The target is a PAS domain S-box protein from Halobacteria.

Target sequence: MEMGDFSSVLLEHAREKLVVVDAAGTYVYVNEASTEIVGYEPSQLVGERAIEYVHPDDRTTVLEQFEAVIEATGSSATVRYRHAAADGGWVWLESRFTNPRTTRSRAVS

Starting nanobody, numbered sequentially along the chain: QVQLVESGGGLVQAGGSLRLSCAASESTISSYYMGWFRQAPGPEREFVATIDPDGSSTYYRNSVKGRFTISRDNAKNTVYLQMNNMKPEDTAVYYCAAKRRSGPNEEESYDYWGQGTQVTVSS

The two are predicted to dock like this:
């Protein structure tokens, strides 16, 4: 039996930034390297809707790519968009959205 | 509905210090995210600092980090901006702002605004 009631999308940058969002687009994990890039502490972002931190002009593109990735386990997409910075500006990101496989039975192997 | 009134602006020499106050009325601000913004001559209002409702988290514009400190006294329904080592580039009208929800450090995220107080830094 699969534990498929939880979905998340992995948002990756080239090397260090790693975040996890749930299917509703809510940050559930943000690594510390993200602070060096956008300036927000992980505790500020966890629980926030990620789309609210995307530049308004980029939101449609980001949402379309996010929806496509969450519908297909194992899929990924690379998306370029502007993210709000803690200093009040915007930072261009190139993120790899990934929908990793999640099964409880794999923990035994 | 919250009403915000800034005070403490004025003329200061470069390297000097000034403390701004933002007194709130009509509502208690203890559940609000509070911020300071500034506008130099021109159309752009820029983020300066923000503080969470309980004071546990603060963010600053990089150009003021280490020089400016935002604080709040919820019992007095007041927010402060301590400005040290001021530079001519800090000359602007300073605005206090409030919002009920967490969100990005940018102008469109804030719902309530004061009328502003002029700060002028002479060299």
């Amino acid at each position: 039996m699969e534990m498929g009631d939880f979905s998340s999308v992995l948002l990756e940058h080239a090397r260090e930034k790693l975040v996890v969002v749930d299917a509703a687009g809510t940050y559930v994990y943000v690594n510390e390297a993200s602070t060096e890039i956008v300036g927000y502490e992980p505790s500020q972002l966890v629980g926030e809707r990620a789309i609210e931190y995307v530049h308004p002009d980029d939101r449609t593109t980001v949402l379309e790519q996010f929806e496509a990735v969450i519908e297909a386990t194992g899929s990924s997409a690379t998306v370029r968009y502007r993210h709000a910075a803690a200093d009040g500006g915007w930072v261009w990101l190139e993120s790899r959205f990934t929908n990793p496989r999640t099964t409880r039975s794999r923990a035994v192997s | 509905q919250v009403q915000l009134v800034e005070s403490g602006g004025g003329l200061v020499q470069a390297g000097g210090s000034l403390r701004l106050s933002c007194a709130a009325s009509e509502s208690t601000i203890s559940s609000y995210y509070m911020g300071w913004f500034r506008q130099a001559p021109g159309p752009e209002r820029e983020f300066v600092a923000t503080i969470d409702p309980d004071g546990s988290s603060t963010y600053y514009r990089n150009s003021v980090k280490g020089r400016f400190t935002i604080s709040r006294d919820n019992a007095k329904n007041t927010v402060y901006l301590q400005m040290n080592n001021m530079k001519p580039e800090d000359t602007a009208v300073y605005y206090c702002a409030a919002k009920r929800r967490s969100g990005p450090n940018e102008e469109e995220s804030y719902d309530y605004w004061g009328q502003g107080t002029q700060v002028t830094v002479s060299s």

All structures and binding effects described here are computed predictions, and none has been measured.

Problem: The starting nanobody is the first template, the best design so far. What does E106T/E108D in its CDR3 loop do?

Solution: The pair is predicted to boost binding and becomes the template. Neither glutamate had a steady contact. Now T106 rests against target strand residues A84, G88 and W90, while D108 touches target P56 and forms a salt bridge with target R59, both in a helix. The pose shifts, costing binder Y59 its contact with target A86, and binder N62 and S102 their hydrogen bonds to target D87 and Q44, respectively. The shorter side chains may fit this surface better, but neither can be credited alone.

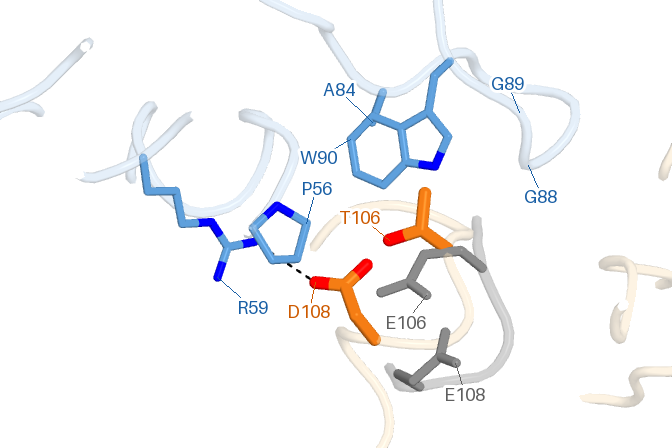
E106T/E108D near target P56, R59, A84, G88 and W90, with old side chains gray, new ones orange and target residues blue. In every panel, a dashed line is a polar contact in that particular model; the text follows the consensus of the predictions, so the two can differ.

Problem: How does N105H, also in CDR3, compare with the template?

Solution: This design is predicted to boost binding and is carried forward. Like the asparagine, H105 hydrogen-bonds through its backbone to target Y40 and also bonds to the backbone of target A86. It additionally packs against both loop residues, so the ring probably helps by adding contact surface while preserving the polar bonds.

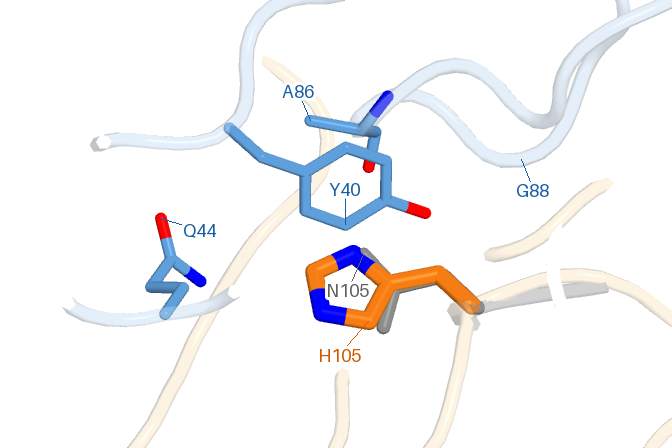
N105H with target Y40, Q44, A86 and G88.

Problem: What happens with P104F in CDR3?

Solution: It is predicted to diminish binding sharply, so proline stays. P104 lies against target helix residues E52 and Y53, whereas the variant cannot be placed reliably on the target. Phenylalanine may be too bulky here, and it lacks proline's restraint on the backbone.

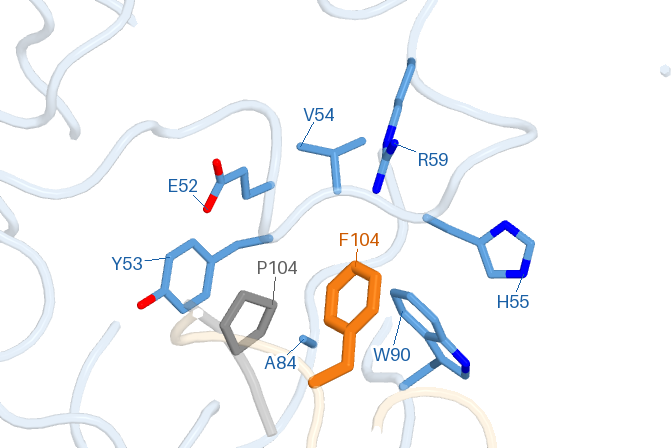
P104F with target E52, Y53, R59, A84 and W90.

Problem: What is the effect of the CDR3 replacement E107A?

Solution: Predicted binding is essentially unchanged, and the template stands. Neither glutamate nor alanine holds a steady contact, which suggests that this side chain contributes little. Binder G103 gains a backbone hydrogen bond to target E48, with no evident benefit.

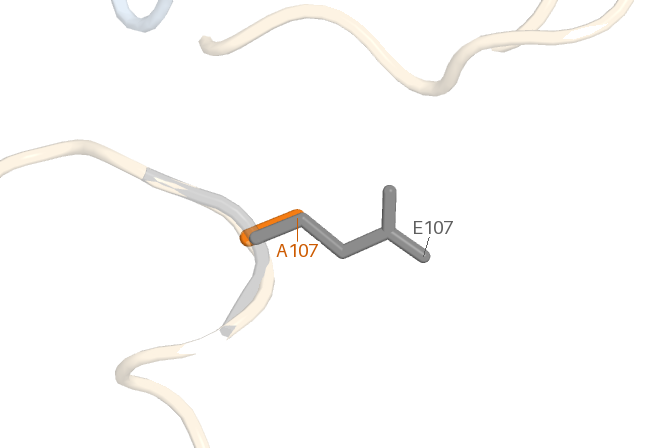
E107A, with no target residue near enough to draw.

Problem: How does the template respond to E107A/S109A in CDR3?

Solution: Binding is predicted to stay about level, and neither replacement is kept. Both positions lack steady target contacts before and after, so trimming them to alanine appears to cost and offer little.

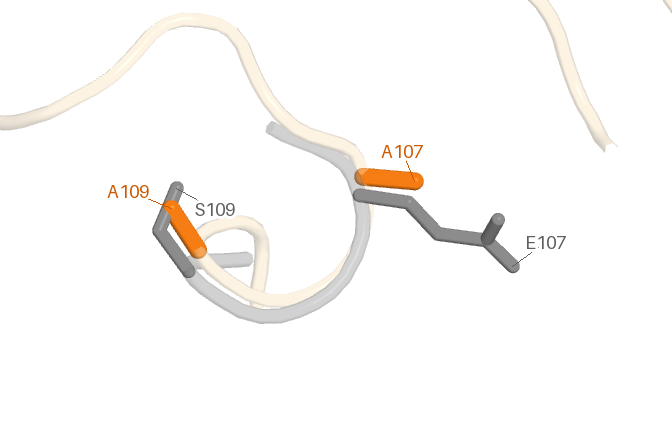
E107A/S109A, with no target residue close enough to show.

Problem: What follows from S102K in CDR3?

Solution: Lysine is predicted to boost binding, making this the new template. The serine hydrogen-bonded to target loop residue E48, and K102 packs against it instead. Binder G103 gains a backbone hydrogen bond to E48, and binder Y59 trades its contact with target Q44 for one with A86. A long, positive side chain plausibly suits this acidic neighbor, although no salt bridge is modelled. The G103 bond is unlikely to be the whole explanation, since it also appeared with E107A.

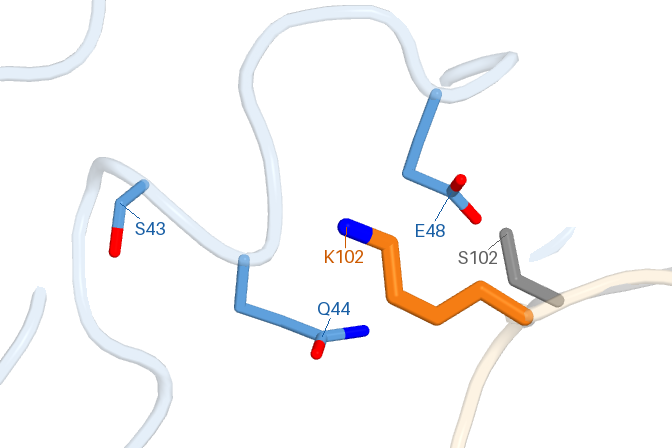
S102K with target S43, Q44 and E48.

Problem: How does D54S/K102R, spanning CDR2 and CDR3, fare?

Solution: The prediction is for little change in binding, so the template keeps D54 and K102. Binder position 54 has no steady contact as either residue. R102 leans on target helix residue Q44 rather than E48, suggesting that another long, positive side chain can serve here, though arginine is not tested alone.

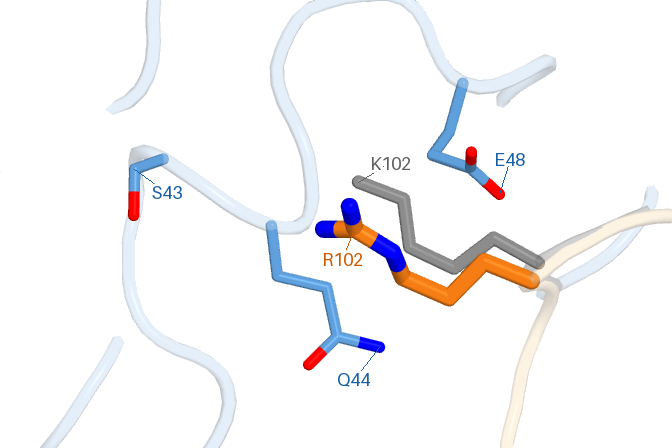
K102R with target S43, Q44 and E48.

Problem: What does P104F do now that the template carries K102?

Solution: Again it is predicted to diminish binding greatly and is dropped. Proline's fit against target E52 and Y53 gives way to an uncertain pose. The nearby lysine apparently does nothing to accommodate phenylalanine.

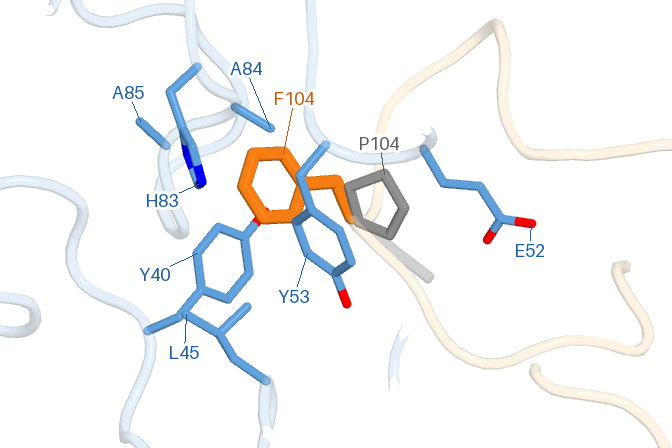
P104F overlaid on the earlier design's pose, with target Y40, E52, Y53 and A84.

Problem: What is the result of G103T in CDR3?

Solution: This replacement is predicted to diminish binding severely, and glycine is retained. The backbone of G103 hydrogen-bonds to target E48 and Y53, but with threonine no dependable pose emerges. A side chain may obstruct that close approach, or the loop may need backbone angles that glycine adopts most easily.

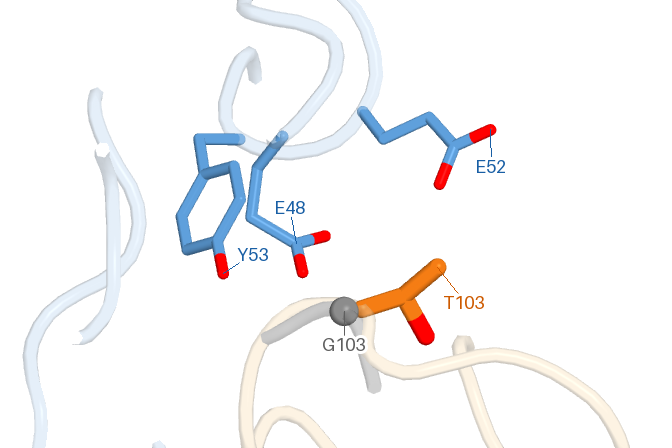
G103T with target E48, E52 and Y53.

Problem: How does G103H perform at the same CDR3 position?

Solution: Histidine is predicted to diminish binding by a wide margin and is not kept. The template's backbone bonds to target E48 and Y53 have no reliable counterpart, because the variant's placement is uncertain. The ring that appears to suit position 105 probably finds no room here.

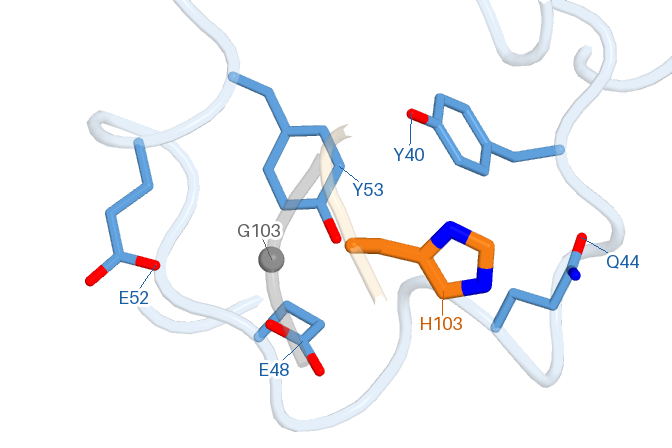
G103H with target Y40, Q44, E48, E52 and Y53.

Problem: What does the CDR3 pair P104G/H105Y do?

Solution: Together they are predicted to diminish binding steeply, leaving the template in place. P104 lay against target E52 and Y53, and H105 against Y40 and A86, but the variant has no trustworthy pose. Glycine may loosen the loop, and tyrosine may not reproduce histidine's fit. Their effects cannot be separated.

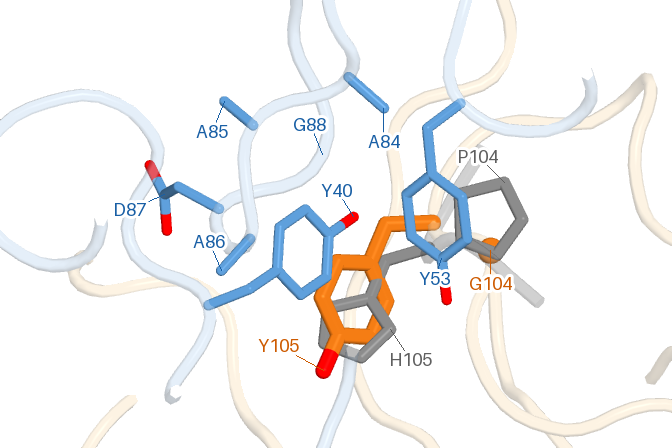
P104G/H105Y overlaid on the earlier design's pose, with target Y40, Y53, A84 and A86.

Problem: How does K102H/P104R in CDR3 affect the design?

Solution: The combination is predicted to diminish binding heavily and is set aside. It replaces the lysine against target E48 and the proline against E52 and Y53, and the model finds no convincing complex. Arginine might seem a match for acidic E52, but losing proline's compact shape could outweigh that attraction. H102 may also contribute.

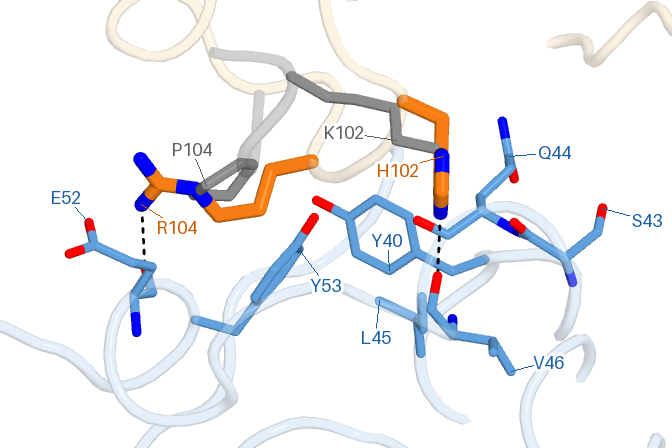
K102H/P104R with target Y40, Q44, E52 and Y53.

Problem: What comes of G103M in CDR3?

Solution: Methionine is predicted to diminish binding drastically, so G103 remains. Where glycine's backbone bonded to target E48 and Y53, the variant yields no credible arrangement. This side chain is flexible and unbranched, suggesting that the difficulty goes beyond threonine's branching or histidine's ring.

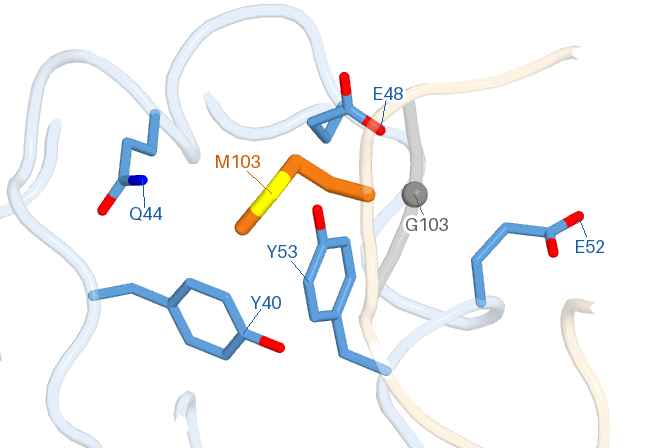
G103M with target Y40, Q44, E48, E52 and Y53.

Problem: What is the outcome of P104F/D108E in CDR3?

Solution: This design is predicted to diminish binding greatly and is not adopted. The template has P104 against target E52 and Y53, and D108 touching P56 and paired with R59, while the variant's pose is unresolved. P104F alone has a similar effect, so this says little about glutamate versus aspartate at 108.

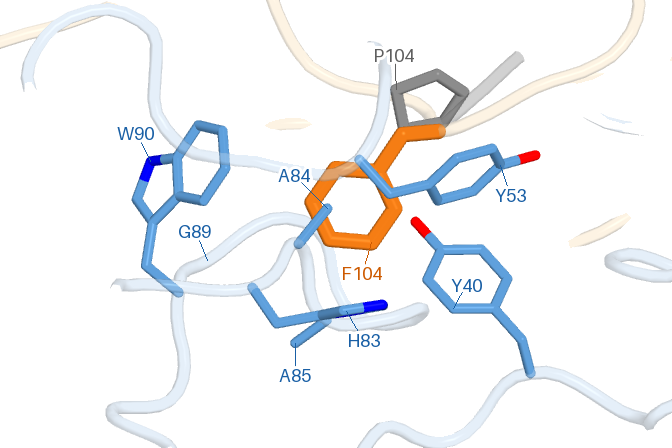
P104F overlaid on the earlier design's pose, with target Y40, Y53, A84 and W90.

Problem: How does the CDR3 pair K102Y/T106P compare?

Solution: These replacements are predicted to diminish binding substantially, and both are discarded. K102 contacted target E48, and T106 contacted A84 and W90, but the variant cannot be positioned with confidence. Tyrosine removes a positive charge and proline constrains the backbone, so either or both could be responsible.

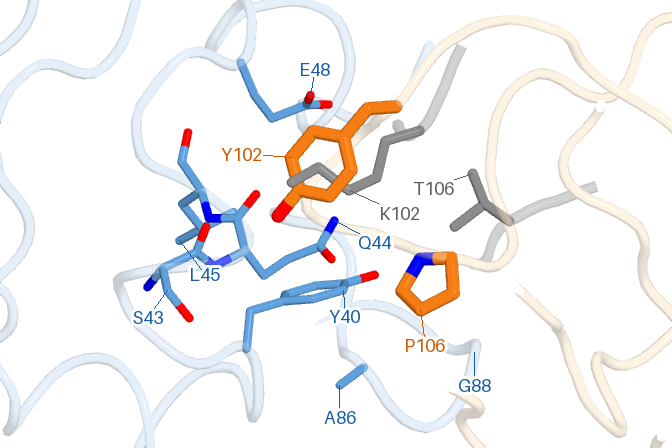
K102Y/T106P overlaid on the earlier design's pose, with target Y40, Q44, E48, A86 and G88.

Problem: What does K102P in CDR3 do?

Solution: Proline is predicted to diminish binding markedly, so lysine stays. P102 still touches target E48, binder framework residue F47 gains contact with target D87, and binder Y59 gains a hydrogen bond to target Q44. However, binder G103 loses its backbone bond to target Y53. That loss, perhaps from a distorted loop, and the missing positive charge may outweigh the gains.

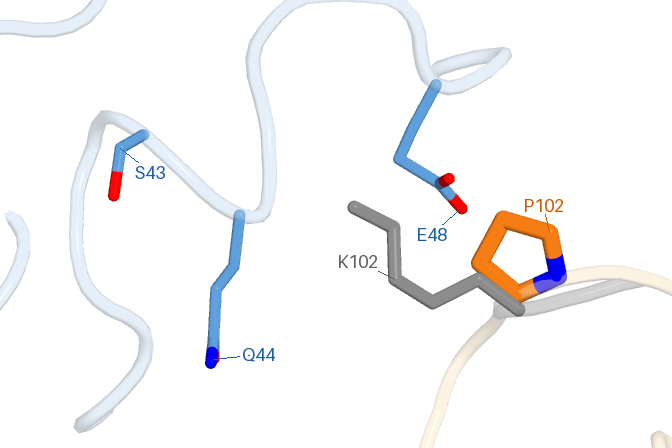
K102P with target S43, Q44 and E48.

Problem: What happens with G103N in CDR3?

Solution: Asparagine, too, is predicted to diminish binding sharply, and the template is unchanged. No reliable pose succeeds the one in which G103 bonds to target E48 and Y53. Even a modest polar side chain seems hard to accommodate, pointing again to tight space or a glycine-specific backbone shape.

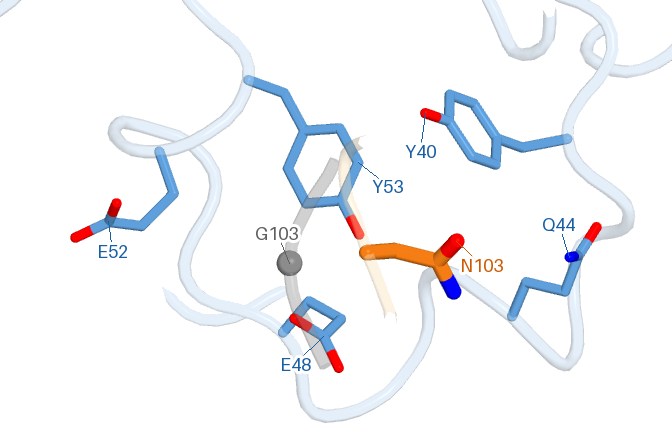
G103N with target Y40, Q44, E48, E52 and Y53.

The best design overall carries S102K/N105H/E106T/E108D. Its interface is modelled with confidence, and it is predicted to bind far better than the starting nanobody.

Final sequence: QVQLVESGGGLVQAGGSLRLSCAASESTISSYYMGWFRQAPGPEREFVATIDPDGSSTYYRNSVKGRFTISRDNAKNTVYLQMNNMKPEDTAVYYCAAKRRKGPHTEDSYDYWGQGTQVTVSS

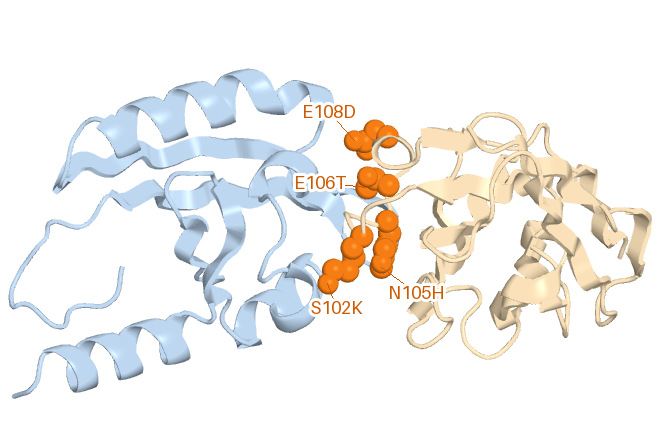
The whole final complex, with the target pale blue, the binder pale orange and side chains that differ from the start as orange spheres.

The predictions favor an interface carried mainly by CDR3. At its center, they call for glycine at 103, bonding through its backbone to target E48 and Y53, and compact proline at 104 against target E52 and Y53. Position 102 suits a long, positive side chain such as lysine beside target E48, and 105 suits histidine, which combines packing and hydrogen bonds at target Y40 and A86. Small threonine at 106, against target A84 and W90, and acidic aspartate at 108, paired with target R59, are favored as a pair. Outside CDR3, binder F47, Y59 and N62 support the interface at target G88, A86 and D87, respectively, though replacements there are untested.

The predictions argue against adding a side chain at 103, replacing P104 or putting proline at 102. They also disfavor K102Y/T106P as a combination. The replacements tried at binder positions 54, 107 and 109, which make no steady target contact, bring no predicted gain.